Designing a nanobody against arsenate reductase

The target was arsenate reductase from a Saprospirales bacterium: MNKIFYLSTCDTCKRILKEVQPNESIDLQDIKKLHITAAELDAIHEMVGGSYEDLMNKRARIYKLEGLKEKCLTEDNIKGWILKEYSMLKRPLAIIDGEVFTGNSKVTVADLKAKLSK

The binder began as this nanobody: EVQLQASGGGLVQAGGSLRLSCAASGRTYSIPPMAWFRQAPGKEREFVTAIGYDGSRISYTDSVKGRFTISRDNAKNTVYLEMNSLKPEDTAVYYCATQTESRGGPWDIESNYAYWGQGTQVTVSS

The two are predicted to dock like this:
Amino acid sequence: MNKIFYLSTCDTCKRILKEVQPNESIDLQDIKKLHITAAELDAIHEMVGGSYEDLMNKRARIYKLEGLKEKCLTEDNIKGWILKEYSMLKRPLAIIDGEVFTGNSKVTVADLKAKLSK
Amino acid sequence: EVQLQASGGGLVQAGGSLRLSCAASGRTYSIPPMAWFRQAPGKEREFVTAIGYDGSRISYTDSVKGRFTISRDNAKNTVYLEMNSLKPEDTAVYYCATQTESRGGPWDIESNYAYWGQGTQVTVSS
Repeated sequence: MNKIFYLSTCDTCKRILKEVQPNESIDLQDIKKLHITAAELDAIHEMVGGSYEDLMNKRARIYKLEGLKEKCLTEDNIKGWILKEYSMLKRPLAIIDGEVFTGNSKVTVADLKAKLSK
Repeated sequence: EVQLQASGGGLVQAGGSLRLSCAASGRTYSIPPMAWFRQAPGKEREFVTAIGYDGSRISYTDSVKGRFTISRDNAKNTVYLEMNSLKPEDTAVYYCATQTESRGGPWDIESNYAYWGQGTQVTVSS
């Protein structure tokens, strides 16, 4: 899987994609048009061995409206929220040669850019 | 910002046992995957074992399966490596390492680990 999940209505995602300049071999998937599948999310979870919570966008409006910060969510609950609501997936989410890069920190974006330049 | 302290190394006779510890400090929110690598003199550093965030997923390199056991205590932010039936070829500096919530991947690839301890020497005499 050589793919970047992004959101086309997110200015930060668009800026990052322009900065890292993925070539034609990288599949760019707009989660508003085609959201991540359970199989894809599970595969990424298995690759990293971290909590599904690391893939959740806690800045999403739905996270606040549903009071999820105050709830004790199980891994199954978190996975369910991410699959149900595309805004709940942390993005950009890049999988390049089995390595996973999530979010918009300067360090992560620099690492992704370096990875894509190889 | 994450610091890893590896300890528990030493000199042991072949067939003996050691327990390594890797304590993480400076992290309070996410419990990332943690791994042990080792480097013998004159050789490249190699993957030994790793453990996922909740301890349910574990990977071992073939040469240590059945002899080494990795575990974690998330209340103490510490990972343990029980090494049994030690062999002279296990002699190495053992390094612990951790991934982050924003940068990860396959557990046997060094570039997927952001933070590294300074290592602890394990010496197995024949």

The site included the target's helix end and loop from H45 to S51, the nearby acids D54 and E75, and a strand from E99 to T102. Numbering ran sequentially along each chain, with no antibody scheme. Nothing was measured at the bench: structures and binding outcomes alike were computed. Each step mutated the baseline, meaning the best design so far.

We began with S30N in the binder's CDR1 and Y53I in CDR2. S30 hydrogen-bonded to target D54, while Y53 lay against target H45, G50 and S51 and bonded to G49 and E75. The variant was predicted to bind more weakly and had no reliable pose. Isoleucine's lack of a ring and hydroxyl may have contributed.

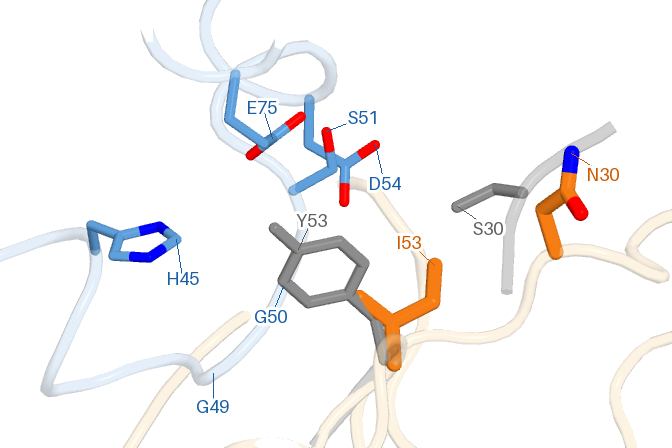
Y53I and S30N near target H45, D54 and E75, with old side chains gray, new ones orange and target residues blue. Only one of the repeated predictions is pictured each time, with dashes for its possible hydrogen bonds; the text follows the consensus of the predictions, so the two can differ.

Next came R103L and W107L in CDR3. R103 formed a salt bridge with target E99 and leaned on F101; W107 bonded to the target's V48 backbone. The pair underperformed in silico. Its placement was uncertain, but leucine side chains could have supplied neither polar interaction.

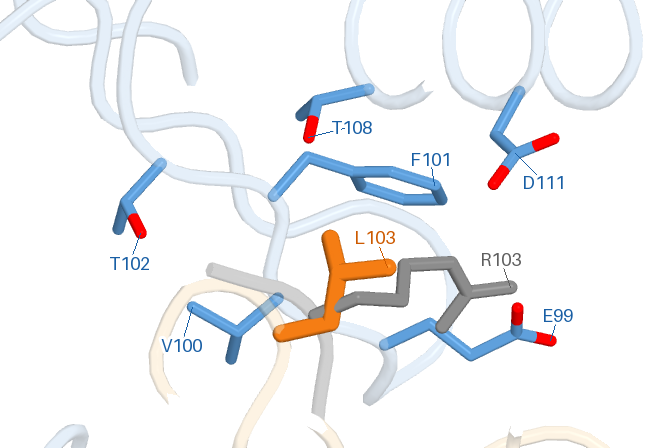
R103L beside target E99 and F101.

Step three combined Y53R, R57T and G105Q. Y53 reached target E75, R57 bonded to the target's E46 backbone, and G105 grazed target M47 and G98 to V100. The set was expected to reduce affinity, and without a dependable pose the cause stayed open.

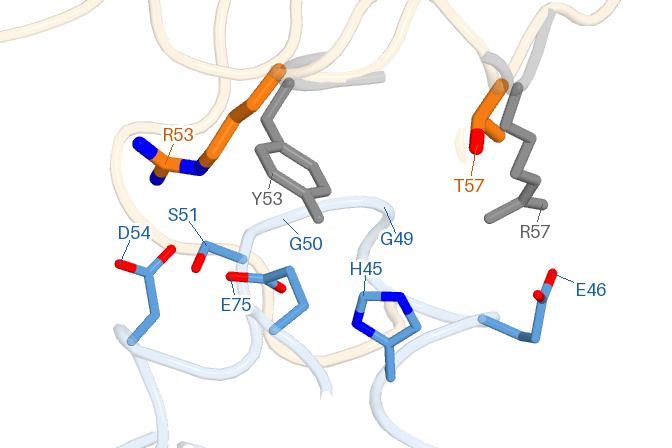
Y53R and R57T near target H45, E46 and E75.

E101P and S102G followed, in CDR3. E101 rested on target D54, both residues hydrogen-bonded to target T102, and S102 also bonded to target T108. This design was predicted to bind far more tightly and became the baseline. P101 stayed against D54 and G102 kept a backbone bond to T102. Although other bonds disappeared, binder R103 gained one to the target's V100 backbone, and binder G105 to that of M47. Rigid proline beside flexible glycine may have seated the loop better, though neither was tested alone.

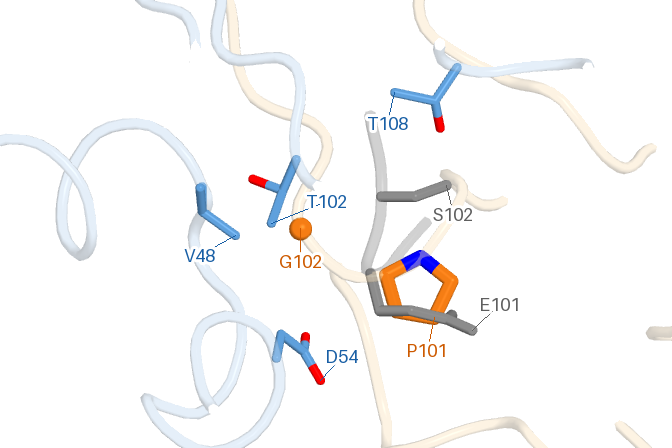
E101P and S102G beside target D54, T102 and T108.

Step five introduced R57G and G105R, at residues that bonded to the target backbone at E46 and M47, respectively. It underperformed badly in silico, leaving no trustworthy structure. Glycine removed a long polar side chain, and arginine may have crowded the close approach at position 105.

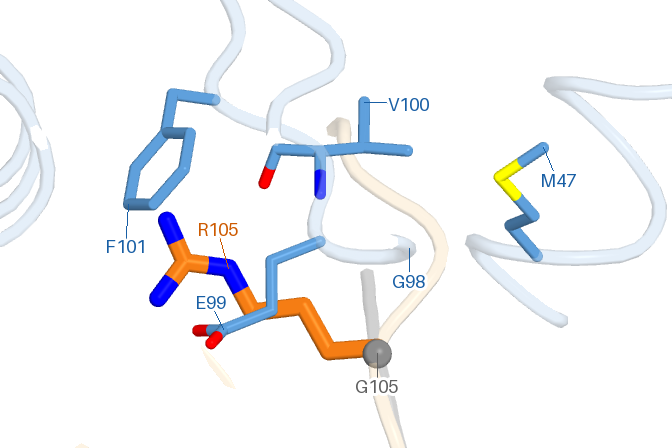
G105R near target M47, G98 and E99.

Then came I31A, G52F and R103T. I31 and G52 brushed target G50 and G49, while R103 engaged target E99, V100 and F101. Predicted binding was much weaker, and the new contacts could not be established. Losing the positive charge or forcing phenylalanine against the target loop could have been responsible.

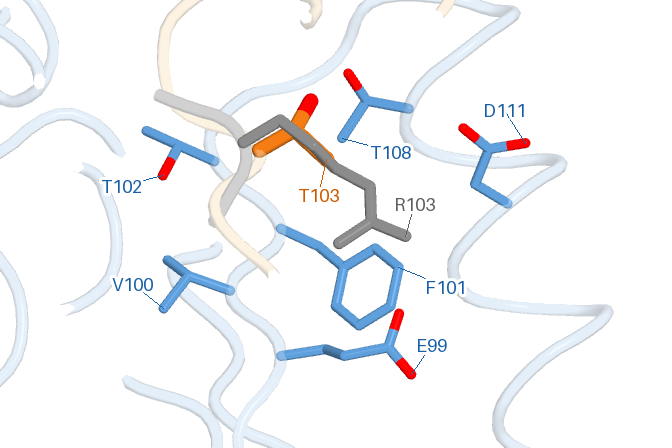
R103T facing target E99, V100 and F101.

Step seven paired Y53V with P106L. Y53 covered target H45, G49 to S51 and E75, whereas P106 only skimmed target G98 and E99. The pair was expected to reduce affinity sharply. No clear pose emerged, but valine was plausibly too short to span the tyrosine's patch.

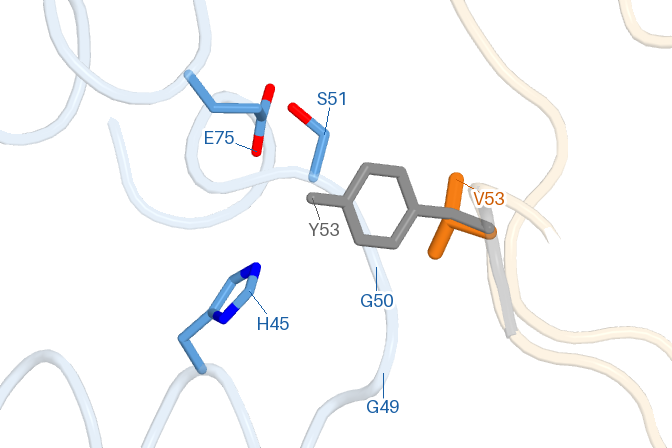
Y53V near target H45, G49, G50 and E75.

S30V, T100D and G105K arrived together. S30 bonded to target D54, T100 lightly met target V107 and T108, and G105 bonded to target M47. The variant was predicted to bind far more weakly and could not be placed with confidence. Another long side chain at 105 was one suspect, the lost serine hydroxyl another.

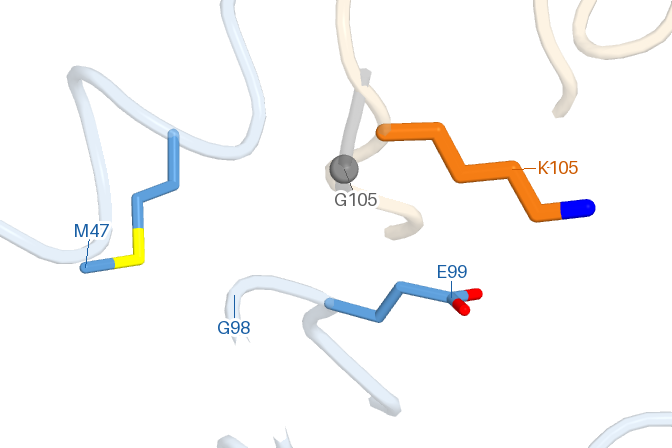
G105K beside target M47, G98 and E99.

Step nine made P101Y and G102K, replacing the proline on target D54 and the glycine bonded to target T102. It underperformed by a wide margin in silico. The geometry was unresolved, though two large residues may have undone a favorable loop shape.

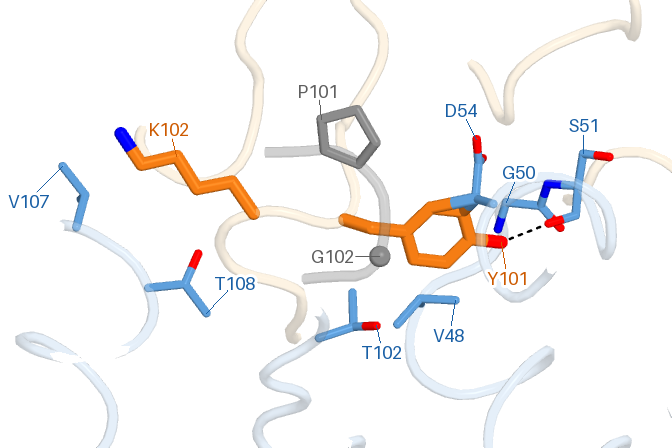
P101Y and G102K near target D54, T102 and T108.

G52N, Q99V and N112S changed binder residues in marginal contact with target G49, V48 and E99, respectively. They were expected to enhance affinity, and all three were carried forward. N52 now sat against G49, V99 and S112 made no lasting contact, and binder G105 lost its bond to target M47. The added packing may have helped, but the credit could not be divided.

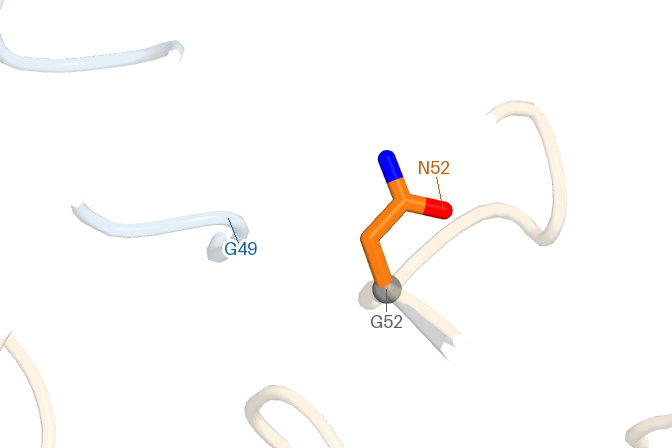
G52N beside target G49.

Step eleven tried N52D and Y53T. Both old residues touched target G49, with the tyrosine extending to target H45, S51 and E75. The result was predicted to bind more weakly. D52 still met G49, and T53 bonded to its backbone but lost those farther contacts. New packing of binder Y29 on target E53 and K58 apparently did not compensate, and aspartate may also have suited this acidic surface poorly.

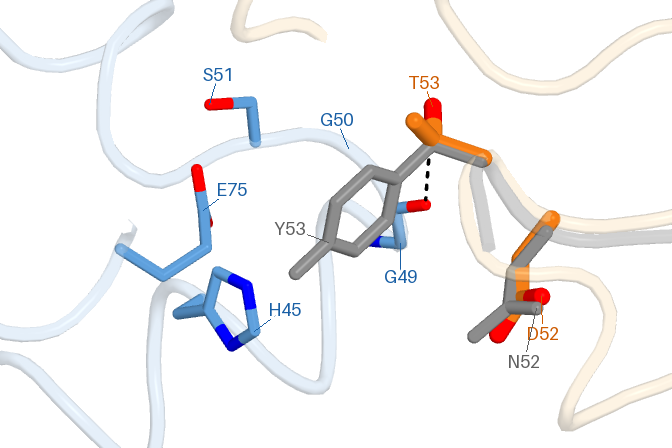
N52D and Y53T near target G49, G50 and E75.

Next were Y53H, R57K and P106H. In this baseline Y53 bonded to target E75, R57 made both a salt bridge and a hydrogen bond with target E46, and P106 rested on target E99. The trio underperformed in silico. H53 held the target loop but lost H45 and E75, K57 kept only the salt bridge, and binder R103 lost its bond to target V100. These losses seemingly outweighed the gains, which included bonds from H106 and G105 to the target backbone at D97 and M47.

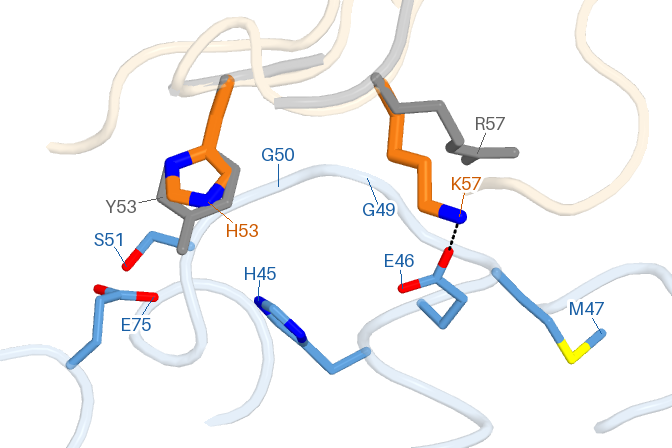
Y53H and R57K near target H45, E46 and E75.

Step thirteen joined Y53T with R103Y. Y53 occupied its patch around target G50, and R103 by now paired with both E99 and D111 on the target. The mutations were expected to reduce affinity greatly, and gave no credible pose. Since Y53T had cost less alongside N52D, losing the arginine's salt bridges probably added to the damage.

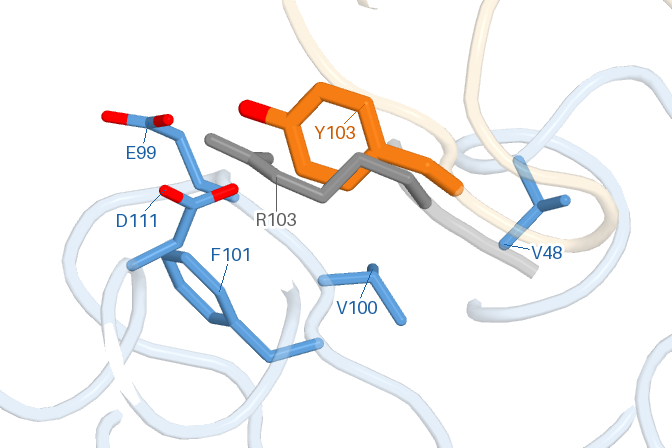
R103Y facing target E99, F101 and D111.

P33V and G105A came next. P33 lay against target G49, and G105 scarcely reached target M47 and E99. This variant was predicted to bind more tightly and became the baseline. V33 and A105 made essentially the same contacts as before, so contacts did not explain the gain.

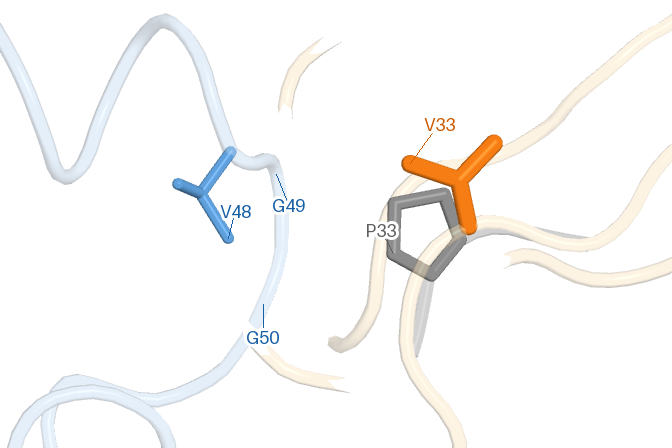
P33V beside target V48, G49 and G50.

Step fifteen brought P101V and G104R. P101 touched target D54, and G104 paired backbone to backbone with target V100. The design underperformed heavily in silico, with no settled binding mode. Arginine may not have fitted so near the strand, and valine lacked proline's constraint.

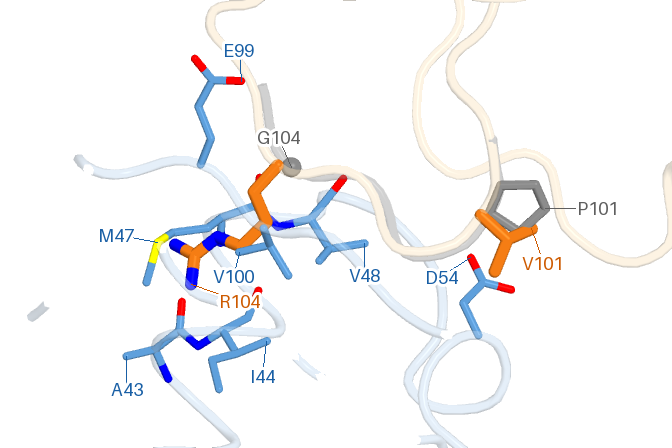
P101V and G104R near target M47, D54 and V100.

Then came P32F, Y53L and A105P. P32 grazed target G49, G50 and D54, Y53 bonded to target G49 and E75, and A105 brushed target M47 and E99. The variant was predicted to bind much more weakly, and its pose was unreliable. Proline may have distorted CDR3, while leucine offered no hydroxyl for E75.

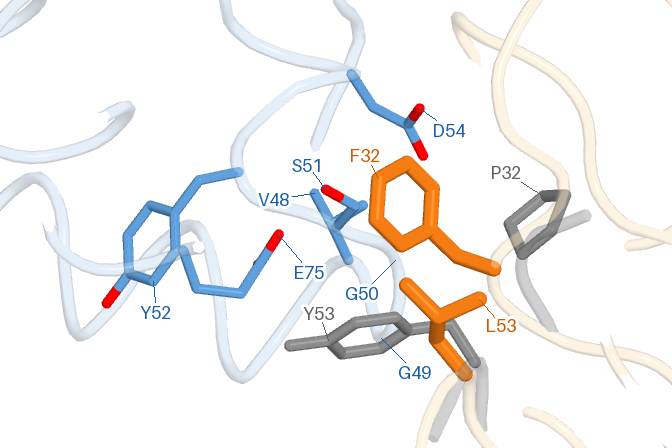
Y53L and P32F near target G49, D54 and E75.

The best design overall carried P33V, G52N, Q99V, E101P, S102G, G105A and N112S, and far outperformed the start in silico: EVQLQASGGGLVQAGGSLRLSCAASGRTYSIPVMAWFRQAPGKEREFVTAINYDGSRISYTDSVKGRFTISRDNAKNTVYLEMNSLKPEDTAVYYCATVTPGRGAPWDIESSYAYWGQGTQVTVSS

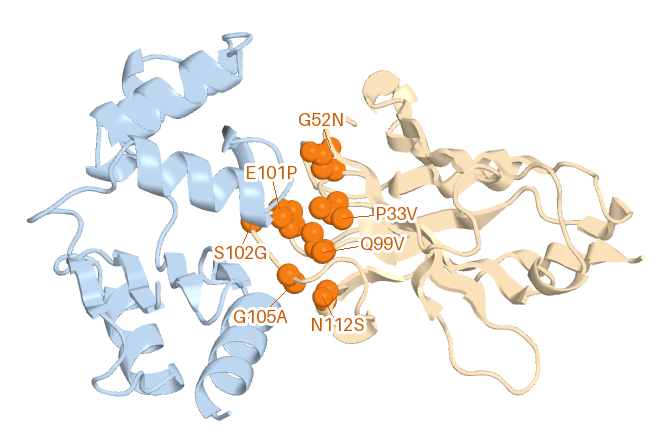
The whole final complex, with the target pale blue, the binder pale orange and the mutated side chains as orange spheres.

So what did this target want? Around its G49 loop, the predictions favored modest side chains at binder positions 33 and 52, here valine and asparagine, with tyrosine at 53 to span target H45 and E75 and arginine at 57 to hold target E46. Along its strand, they favored proline and glycine at binder 101 and 102, arginine at 103 to meet target E99 and D111, glycine at 104 for backbone pairing, and a small residue followed by proline at 105 and 106.

Because mutations always came in groups, each preference remained an inference. Still, the predictions consistently disfavored designs that replaced binder Y53, R57 or R103, or that put long side chains at binder positions 102, 104 or 105.